Antibody Fv mutations against a Mesorhizobium VbhA domain protein

The target was the antitoxin VbhA domain-containing protein from Mesorhizobium: MSVTDQALRYGILSAKELALLSRAFDTACRQRLVDDHSLEAEIIAEEIVAAYRHGVRSEDELIKAAGTSSHIG

The starting Fv, with its heavy chain (HC) and light chain (LC) each numbered sequentially: VH: QVKLVQSGAEVKKPGASVKVSCKASGYTFLSYKIAWVRQAPGQGLEWIGEIFPAKGSTNYAQKFQGRATMTADTSTSTVYMELSSLRSEDTAVYYCARNLGPNRGLAVWGQGTTVTVSS VL: DIQMTQSPSSLSASVGDRVTITCQASQDIIIFLNWYQQKPGKAPKLLIYYAEILESGVPSRFSGSGSGTDYTFTISSLQPEDIATYYCQQYRSRTPTFGGGTKVEIK

A model of the two together, with the target as the first chain:
Amino acid sequence: MSVTDQALRYGILSAKELALLSRAFDTACRQRLVDDHSLEAEIIAEEIVAAYRHGVRSEDELIKAAGTSSHIG
Amino acid sequence: QVKLVQSGAEVKKPGASVKVSCKASGYTFLSYKIAWVRQAPGQGLEWIGEIFPAKGSTNYAQKFQGRATMTADTSTSTVYMELSSLRSEDTAVYYCARNLGPNRGLAVWGQGTTVTVSS
Amino acid sequence: DIQMTQSPSSLSASVGDRVTITCQASQDIIIFLNWYQQKPGKAPKLLIYYAEILESGVPSRFSGSGSGTDYTFTISSLQPEDIATYYCQQYRSRTPTFGGGTKVEIK
């Protein structure tokens, strides 16, 4: 899916890491009532994976990162 | 308590349609997709499709495209699955199940609705 | 669609035996595989997601492993309450598909 495809592009393959990213993505989409297959969800996925690539490992902080980056043009 | 409660058994003739309901409670209805899975007698599980109640958006397995229609009624927290042009091979138990997320399994299931299609 | 080939279709084992069930996907599904248990007359119960992560409340005798196209489900010590049919399900694609099931019985 969107977050999975983003993670795979950057070589993130372990089950635990993909599960963490997927939980954060799912929660972020749920909070925003966003269909996980929409273009809006692709933006959320990019934001979460970008945060992960910058060292964020907390599920809560990954969820917050999705909300923060959505305001950047 | 998260619960999915389905409508009762149906008996139909070939060519008819059936509409099965699935009433959700104990969670935020709009926030979770609901999937439909069926199981013919003595057979395995077959995924039919899913609906996202917040948007009304649907996704169907190719086999059911054009025959299955899923809708949601947010005022009653209920989803419906309608299957048209019924055939004997549509005889099955139909389950609704709540999807926990895009890449996770179906953790909460309804009790099942038996649909029998016979002449 | 991604086809899931599950083997064996049935097996019999004694209480305490190690039981192994396999699923093979027609395409690479990375790790996006679930395992379900279904007892007669009941809805399926999710046991494992992401190939290897146990759902809450699932006993530790159940485990999963694999990546790519080949996946294994193991019961380390079969118990009487484990009599059921087990299904794998891939969810890499938008159209999840199930394996054909493995019926597990006690000798």

All structures and binding effects here were predicted by computation, and none was measured in a lab.

Design 1. LC F32I came out ahead of the starting Fv in the prediction. In CDR-L1, Phe32 had rested against target Thr4 and Leu18, whereas isoleucine kept only Thr4. New contacts appeared around it: LC Ile30 packed against target Thr4, LC Tyr50 hydrogen-bonded to that same threonine, and HC Asn103 reached target Ser22. A smaller hydrophobic side chain may have let the neighboring loops settle closer to the target's helices. This design became the baseline.

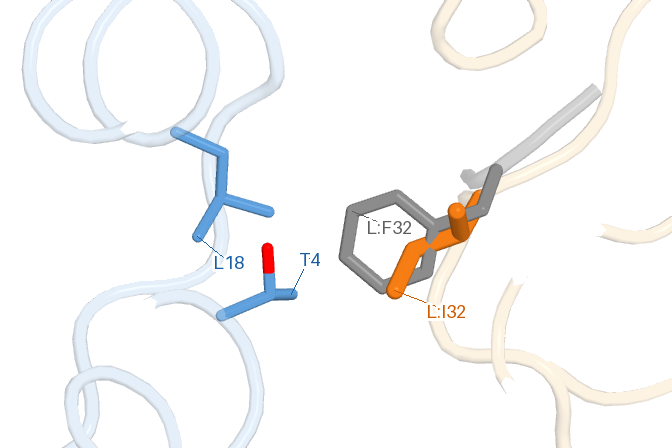
LC F32I beside target Thr4 and Leu18, with the old side chain in gray, the new one in orange and target residues in blue. Each close-up shows one of several predicted models, with close polar atoms joined by dashes; a bond that most other predictions lack is treated as absent in the text.

Design 2. HC E50L, F52K and S57H together were strongly disfavored by the calculation. In the baseline's CDR-H2, Phe52 lay against the target loop of Leu33, Val34 and Asp35, Ser57 hydrogen-bonded to Asp35, and Glu50 only grazed His37. The mutant could not be placed on the target reliably, so its contacts were unknown. Trading an aromatic ring for a charged lysine beside nonpolar residues was a plausible cost, but any of the three mutations could have contributed. None was kept.

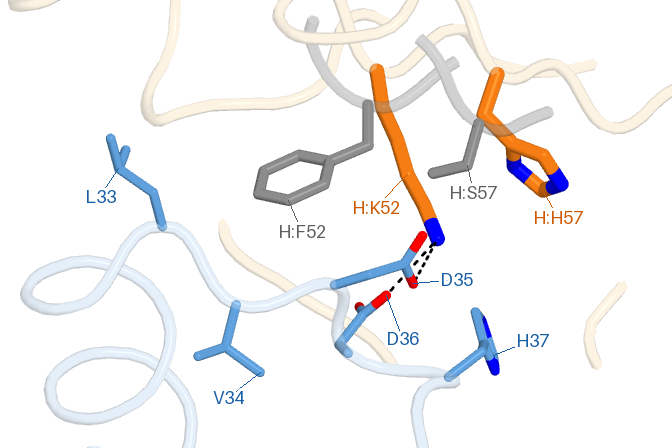
HC F52K and S57H by the target stretch from Leu33 to His37.

Design 3. With LC I30W, predicted binding was essentially unchanged. Ile30 in CDR-L1 had touched target Thr4 and Leu8, while tryptophan touched Leu8 alone. The position apparently had room for a much larger hydrophobic group but offered no reward for it, and isoleucine stayed.

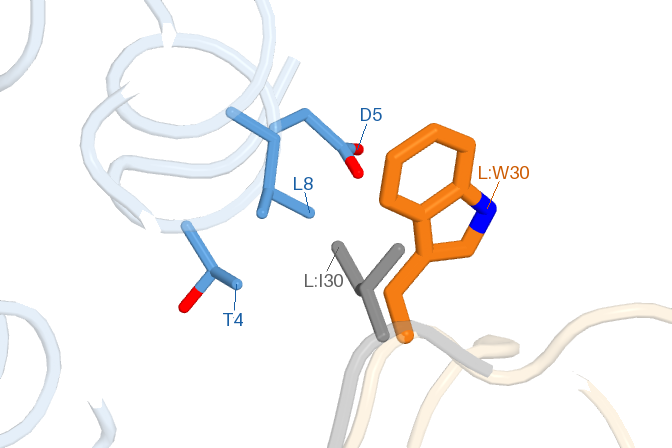
LC I30W near target Thr4, Asp5 and Leu8.

Design 4. The combination of HC L30V, HC N103R and LC R94H scored far below the baseline. At HC position 30, leucine and valine both merely brushed target Leu33. In CDR-H3, Asn103 had packed against target Ser22, but arginine made only glancing contact with Ser2, Asp36 and His37. LC His94 kept the old arginine's packing on target His37 and added a hydrogen bond.

Elsewhere, HC Tyr32 gained a hydrogen bond to target Arg30, and HC Pro102 met target Asp26 and Asp36, while LC Tyr50 lost its hold on target Thr4 and Leu18. This suggested a shift in pose at the light chain's expense, though no single mutation could be blamed. The baseline stood.

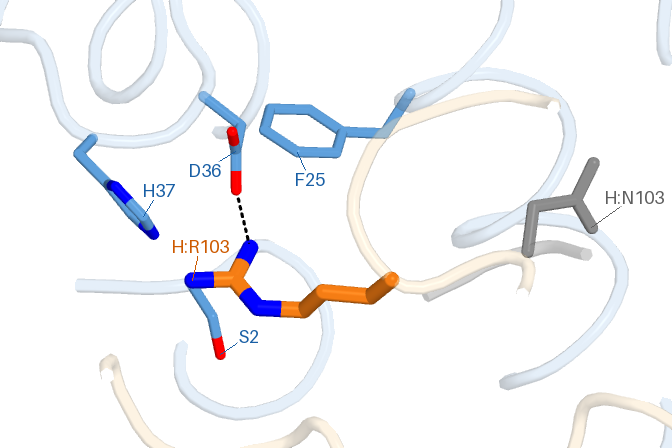
HC N103R near target Ser2, Phe25, Asp36 and His37, with the old binder laid onto the new pose.

Design 5. Predicted binding was improved by HC S31G, HC P102Y and LC Y50F in combination. In CDR-H1, Gly31 replaced serine's packing against target Arg30 with a backbone hydrogen bond. In CDR-H3, Pro102 had lacked a stable contact in the baseline. Tyrosine there packed against target Ser2, Val3, Phe25, Asp36 and His37, and its backbone hydrogen-bonded to Ser22 and Asp26. Proline has no backbone NH and restricts loop shape, so replacing it may have made those bonds possible.

Nearby, HC Arg104 gained packing on target Arg23 and a salt bridge to Asp26, although HC Asn103 left Ser22. In CDR-L2, Phe50 gave up tyrosine's hydrogen bonds to target Thr4 and Ser22 but packed against both, along with Leu18 and Ala19. The credit could not be divided among the three mutations, and all were carried into the new baseline.

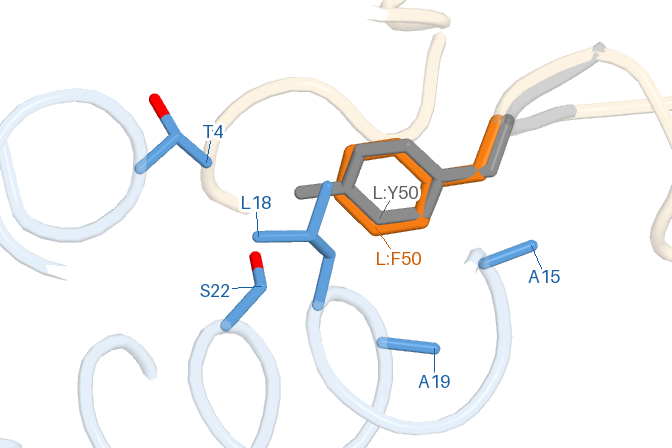
LC Y50F among target Thr4, Ala15, Leu18, Ala19 and Ser22.

Design 6. HC F52Y scored level with the baseline. Tyrosine preserved the ring's packing on target Leu33, Val34 and Asp35 and added a hydrogen bond to the Val34 backbone, while HC Leu30 lost contact with target Leu33. A new hydrogen bond often just replaces one to water, which may be why it brought no net gain. Phe52 was retained.

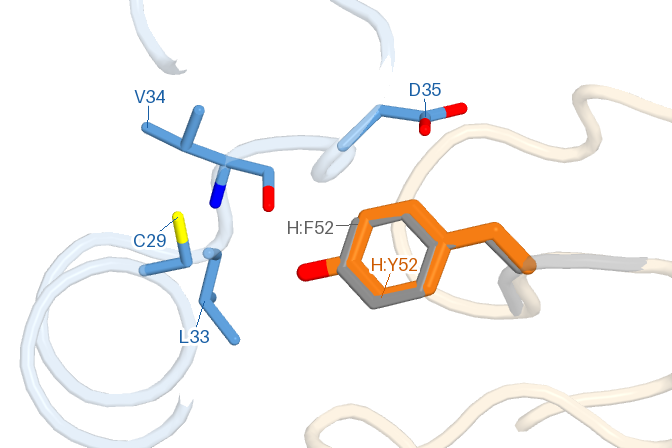
HC F52Y next to target Cys29, Leu33, Val34 and Asp35.

Design 7. LC I32M, E52Y and I53V, made together, came out behind in the prediction. Met32 still touched target Thr4, and in CDR-L2, Tyr52 touched target Ala15 as glutamate had. The shorter Val53, however, lost isoleucine's contact with Ala15. CDR-H3 changed too: HC Tyr102 lost its backbone bond to target Ser22 and HC Arg104 let go of target Arg23 and Asp26, while HC Asn103 regained Ser22. The cost may thus have been paid partly on the other chain. The set was dropped.

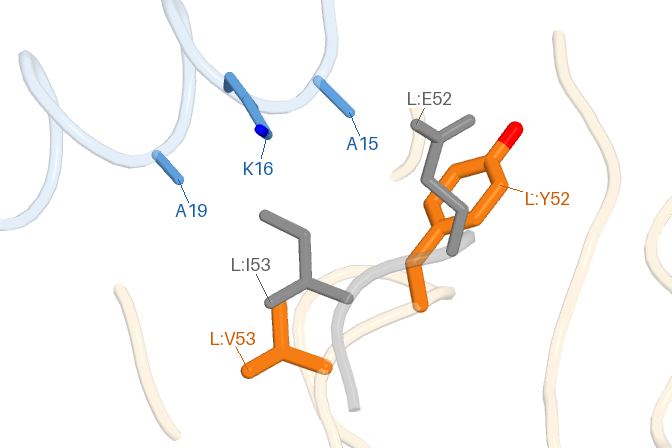
LC I53V and E52Y facing target Ala15, Lys16 and Ala19.

Design 8. HC K33G was expected to hurt binding severely. Lys33 in CDR-H1 had formed salt bridges with target Asp35 and Asp36, and glycine had no side chain to reach them. HC Phe52 also moved off target Leu33 and Val34 and onto Asp36 and His37. The lysine therefore seemed both to complement the acidic loop and to keep the neighboring ring in place. It stayed in the baseline.

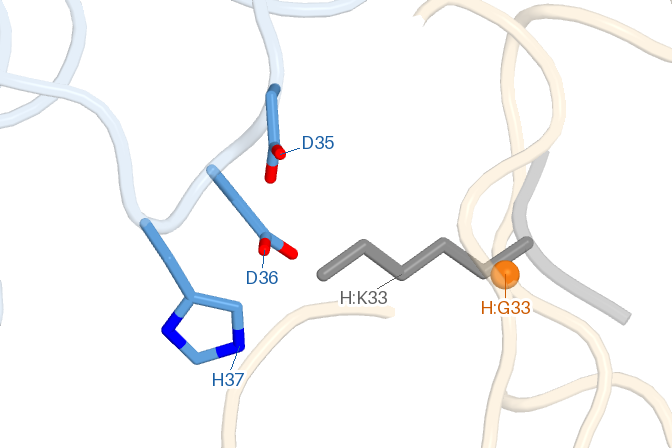
HC K33G opposite target Asp35, Asp36 and His37.

Design 9. HC Y102G left predicted binding about where it was. All the ring's packing on target Ser2, Val3, Phe25, Asp36 and His37 vanished, yet the backbone hydrogen bonds to Ser22 and Asp26 survived. Extensive as that packing looked, it apparently added little, and the main chain was probably the useful part of this residue. With nothing gained, Tyr102 remained.

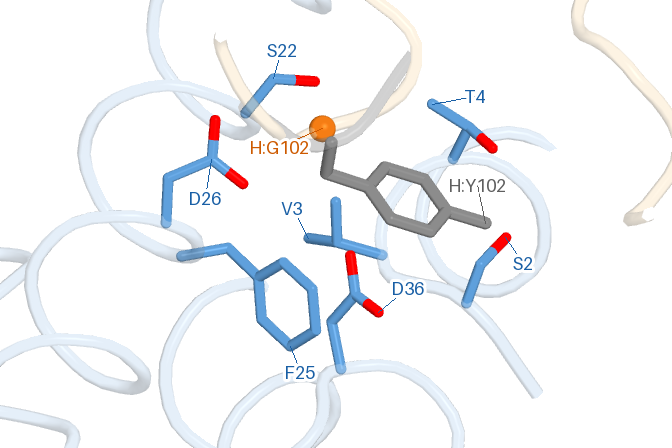
HC Y102G amid target Ser2, Val3, Ser22, Phe25, Asp26 and Asp36.

Design 10. The calculation disfavored LC I32Y. Tyrosine packed against target Thr4 as isoleucine had, and also hydrogen-bonded to it. But HC Tyr102 lost its backbone bond to target Ser22, and HC Arg104 lost its packing on target Arg23. Both contacts had also disappeared in the design containing LC Met32. Taken with the original phenylalanine, this suggested that longer or bulkier side chains here disturbed the fit of adjacent loops. Ile32 was kept.

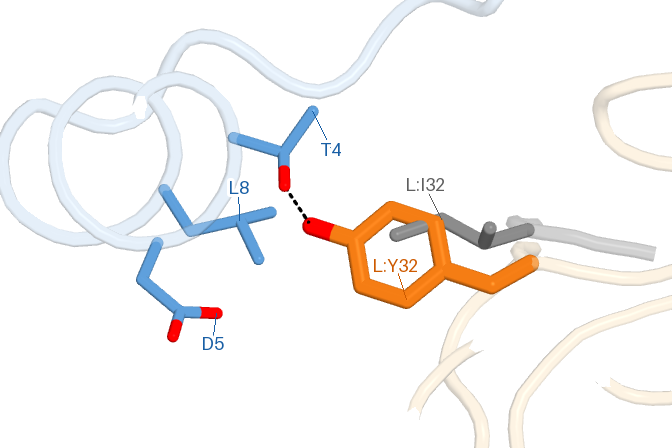
LC I32Y alongside target Thr4, Asp5 and Leu8.

Design 11. Predicted binding was reduced by HC K33D. The salt bridges were gone, and a negative charge now sat close to target Asp35 and Asp36, where repulsion would be expected. Even so, the drop was milder than with glycine, so charge alone did not explain the order. Aspartate may have preserved some local structure that glycine could not. Lysine outperformed both in the prediction and was retained.

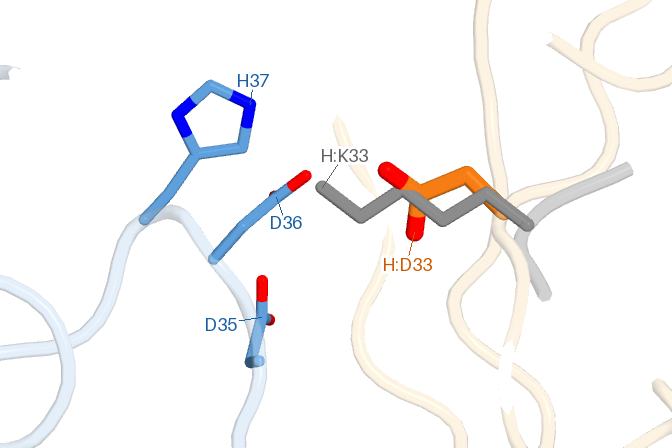
HC K33D near target Asp35, Asp36 and His37.

Design 12. HC G31L came out even with the baseline in the prediction. Leucine exchanged glycine's backbone hydrogen bond to target Arg30 for packing against it, and the backbone of HC Leu100 picked up a bond to that arginine. Meanwhile, HC Leu30 lost target Leu33 and HC Arg104 lost target Arg23. The gains and losses seemingly canceled, and Gly31 stayed.

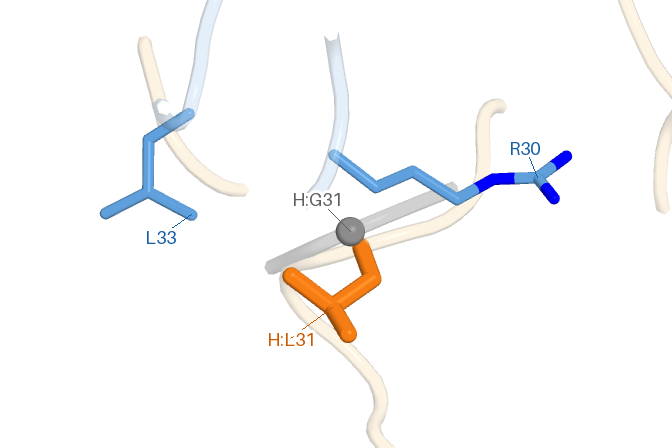
HC G31L beside target Arg30 and Leu33.

Design 13. HC Y32F was expected neither to help nor to hurt. Both rings packed against target Arg30 from CDR-H1, as aromatic groups often do with arginine. The hydroxyl made no hydrogen bond to the target in this baseline, which probably made it dispensable. The baseline was unchanged.

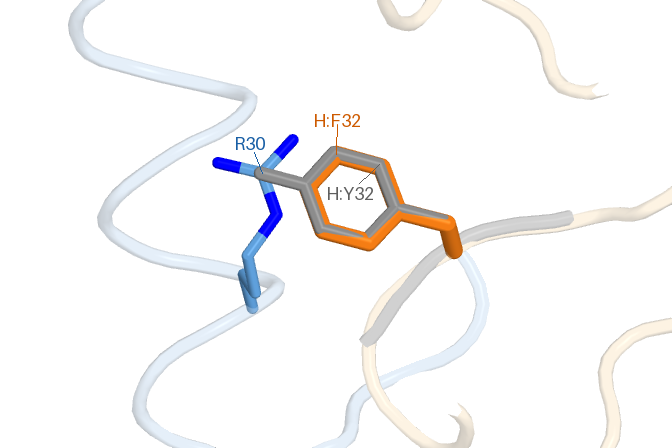
HC Y32F next to target Arg30.

Design 14. HC G101A, HC Y102N and LC I53T jointly scored below the baseline. Ala101 packed against target Asp26, which glycine had hardly reached. Asn102 kept the backbone bond to Asp26 but lost the one to Ser22, along with the ring's packing. LC Thr53, like valine before it, had no stable contact with target Ala15. In addition, the salt bridge from HC Arg104 to target Asp26 broke, and LC Phe50 came away from target Thr4.

Since glycine had been tolerated at HC position 102, losing the ring was an unlikely explanation by itself. Disturbed polar contacts in CDR-H3 or the loss of LC Ile53 could have been responsible. These mutations were discarded.

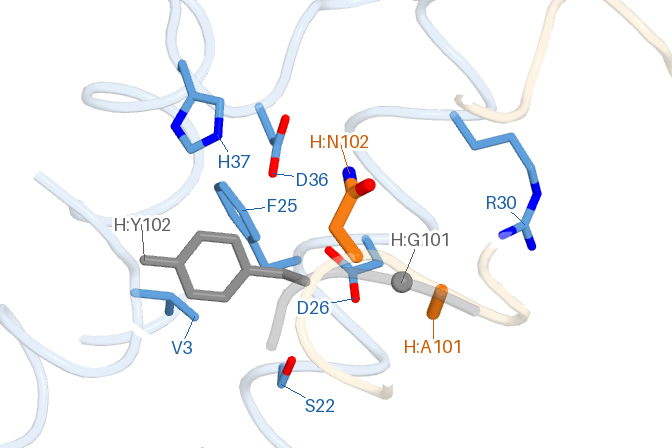
HC Y102N and G101A near target Val3, Ser22, Phe25, Asp26, Arg30, Asp36 and His37.

Design 15. HC S57G made no appreciable difference to predicted binding. It removed the CDR-H2 serine's hydrogen bond to target Asp35 and put nothing in its place. That bond was presumably of minor value, perhaps because HC Lys33 already paired with the same aspartate. Ser57 was left in place.

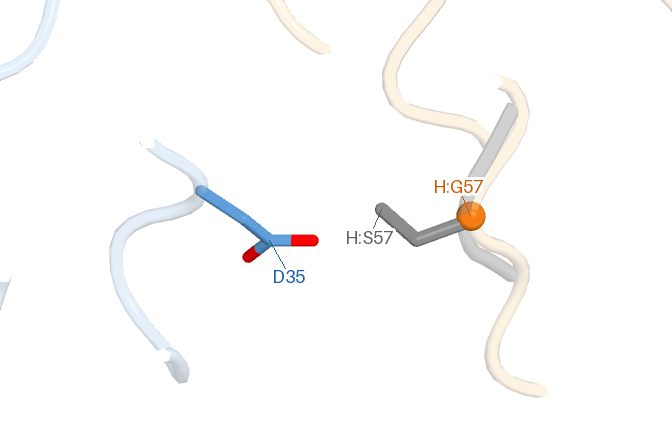
HC S57G by target Asp35.

The best overall was design 5, which carried HC S31G, HC P102Y, LC F32I and LC Y50F. It had a confidently modelled interface and came out far ahead of the starting Fv in the prediction: VH: QVKLVQSGAEVKKPGASVKVSCKASGYTFLGYKIAWVRQAPGQGLEWIGEIFPAKGSTNYAQKFQGRATMTADTSTSTVYMELSSLRSEDTAVYYCARNLGYNRGLAVWGQGTTVTVSS VL: DIQMTQSPSSLSASVGDRVTITCQASQDIIIILNWYQQKPGKAPKLLIYFAEILESGVPSRFSGSGSGTDYTFTISSLQPEDIATYYCQQYRSRTPTFGGGTKVEIK

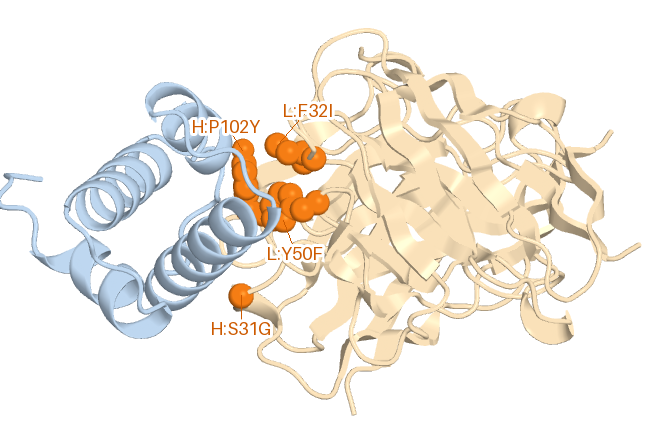
The whole final complex, with the target in pale blue, the binder in pale orange and side chains that differ from the start as orange spheres.

For this target, the predictions most clearly favored a positive charge at HC position 33, facing target Asp35 and Asp36, and a compact, branched hydrophobic residue at LC position 32, against target Thr4. They also appeared to favor a CDR-H3 whose backbone at position 102 could bond to target Ser22 and Asp26, with HC Arg104 pairing with Asp26. Either aromatic ring tried served at HC position 52, along target Leu33 to Asp35, and at HC position 32, against target Arg30.

In the best model, LC Ile31, Phe50 and Ile53 provided nonpolar cover for the target helix from Ala15 to Ser22, and LC Arg92 paired with target Asp5, though none of these was tested alone. LC position 30 and HC positions 31, 57 and 102 tolerated changes in side-chain size. The calculations argued against glycine or aspartate at HC position 33, aromatic bulk at LC position 32 and, more tentatively, shortening LC Ile53. Extra hydrogen bonds brought no predicted benefit in the single mutants where neighboring contacts were lost along the way.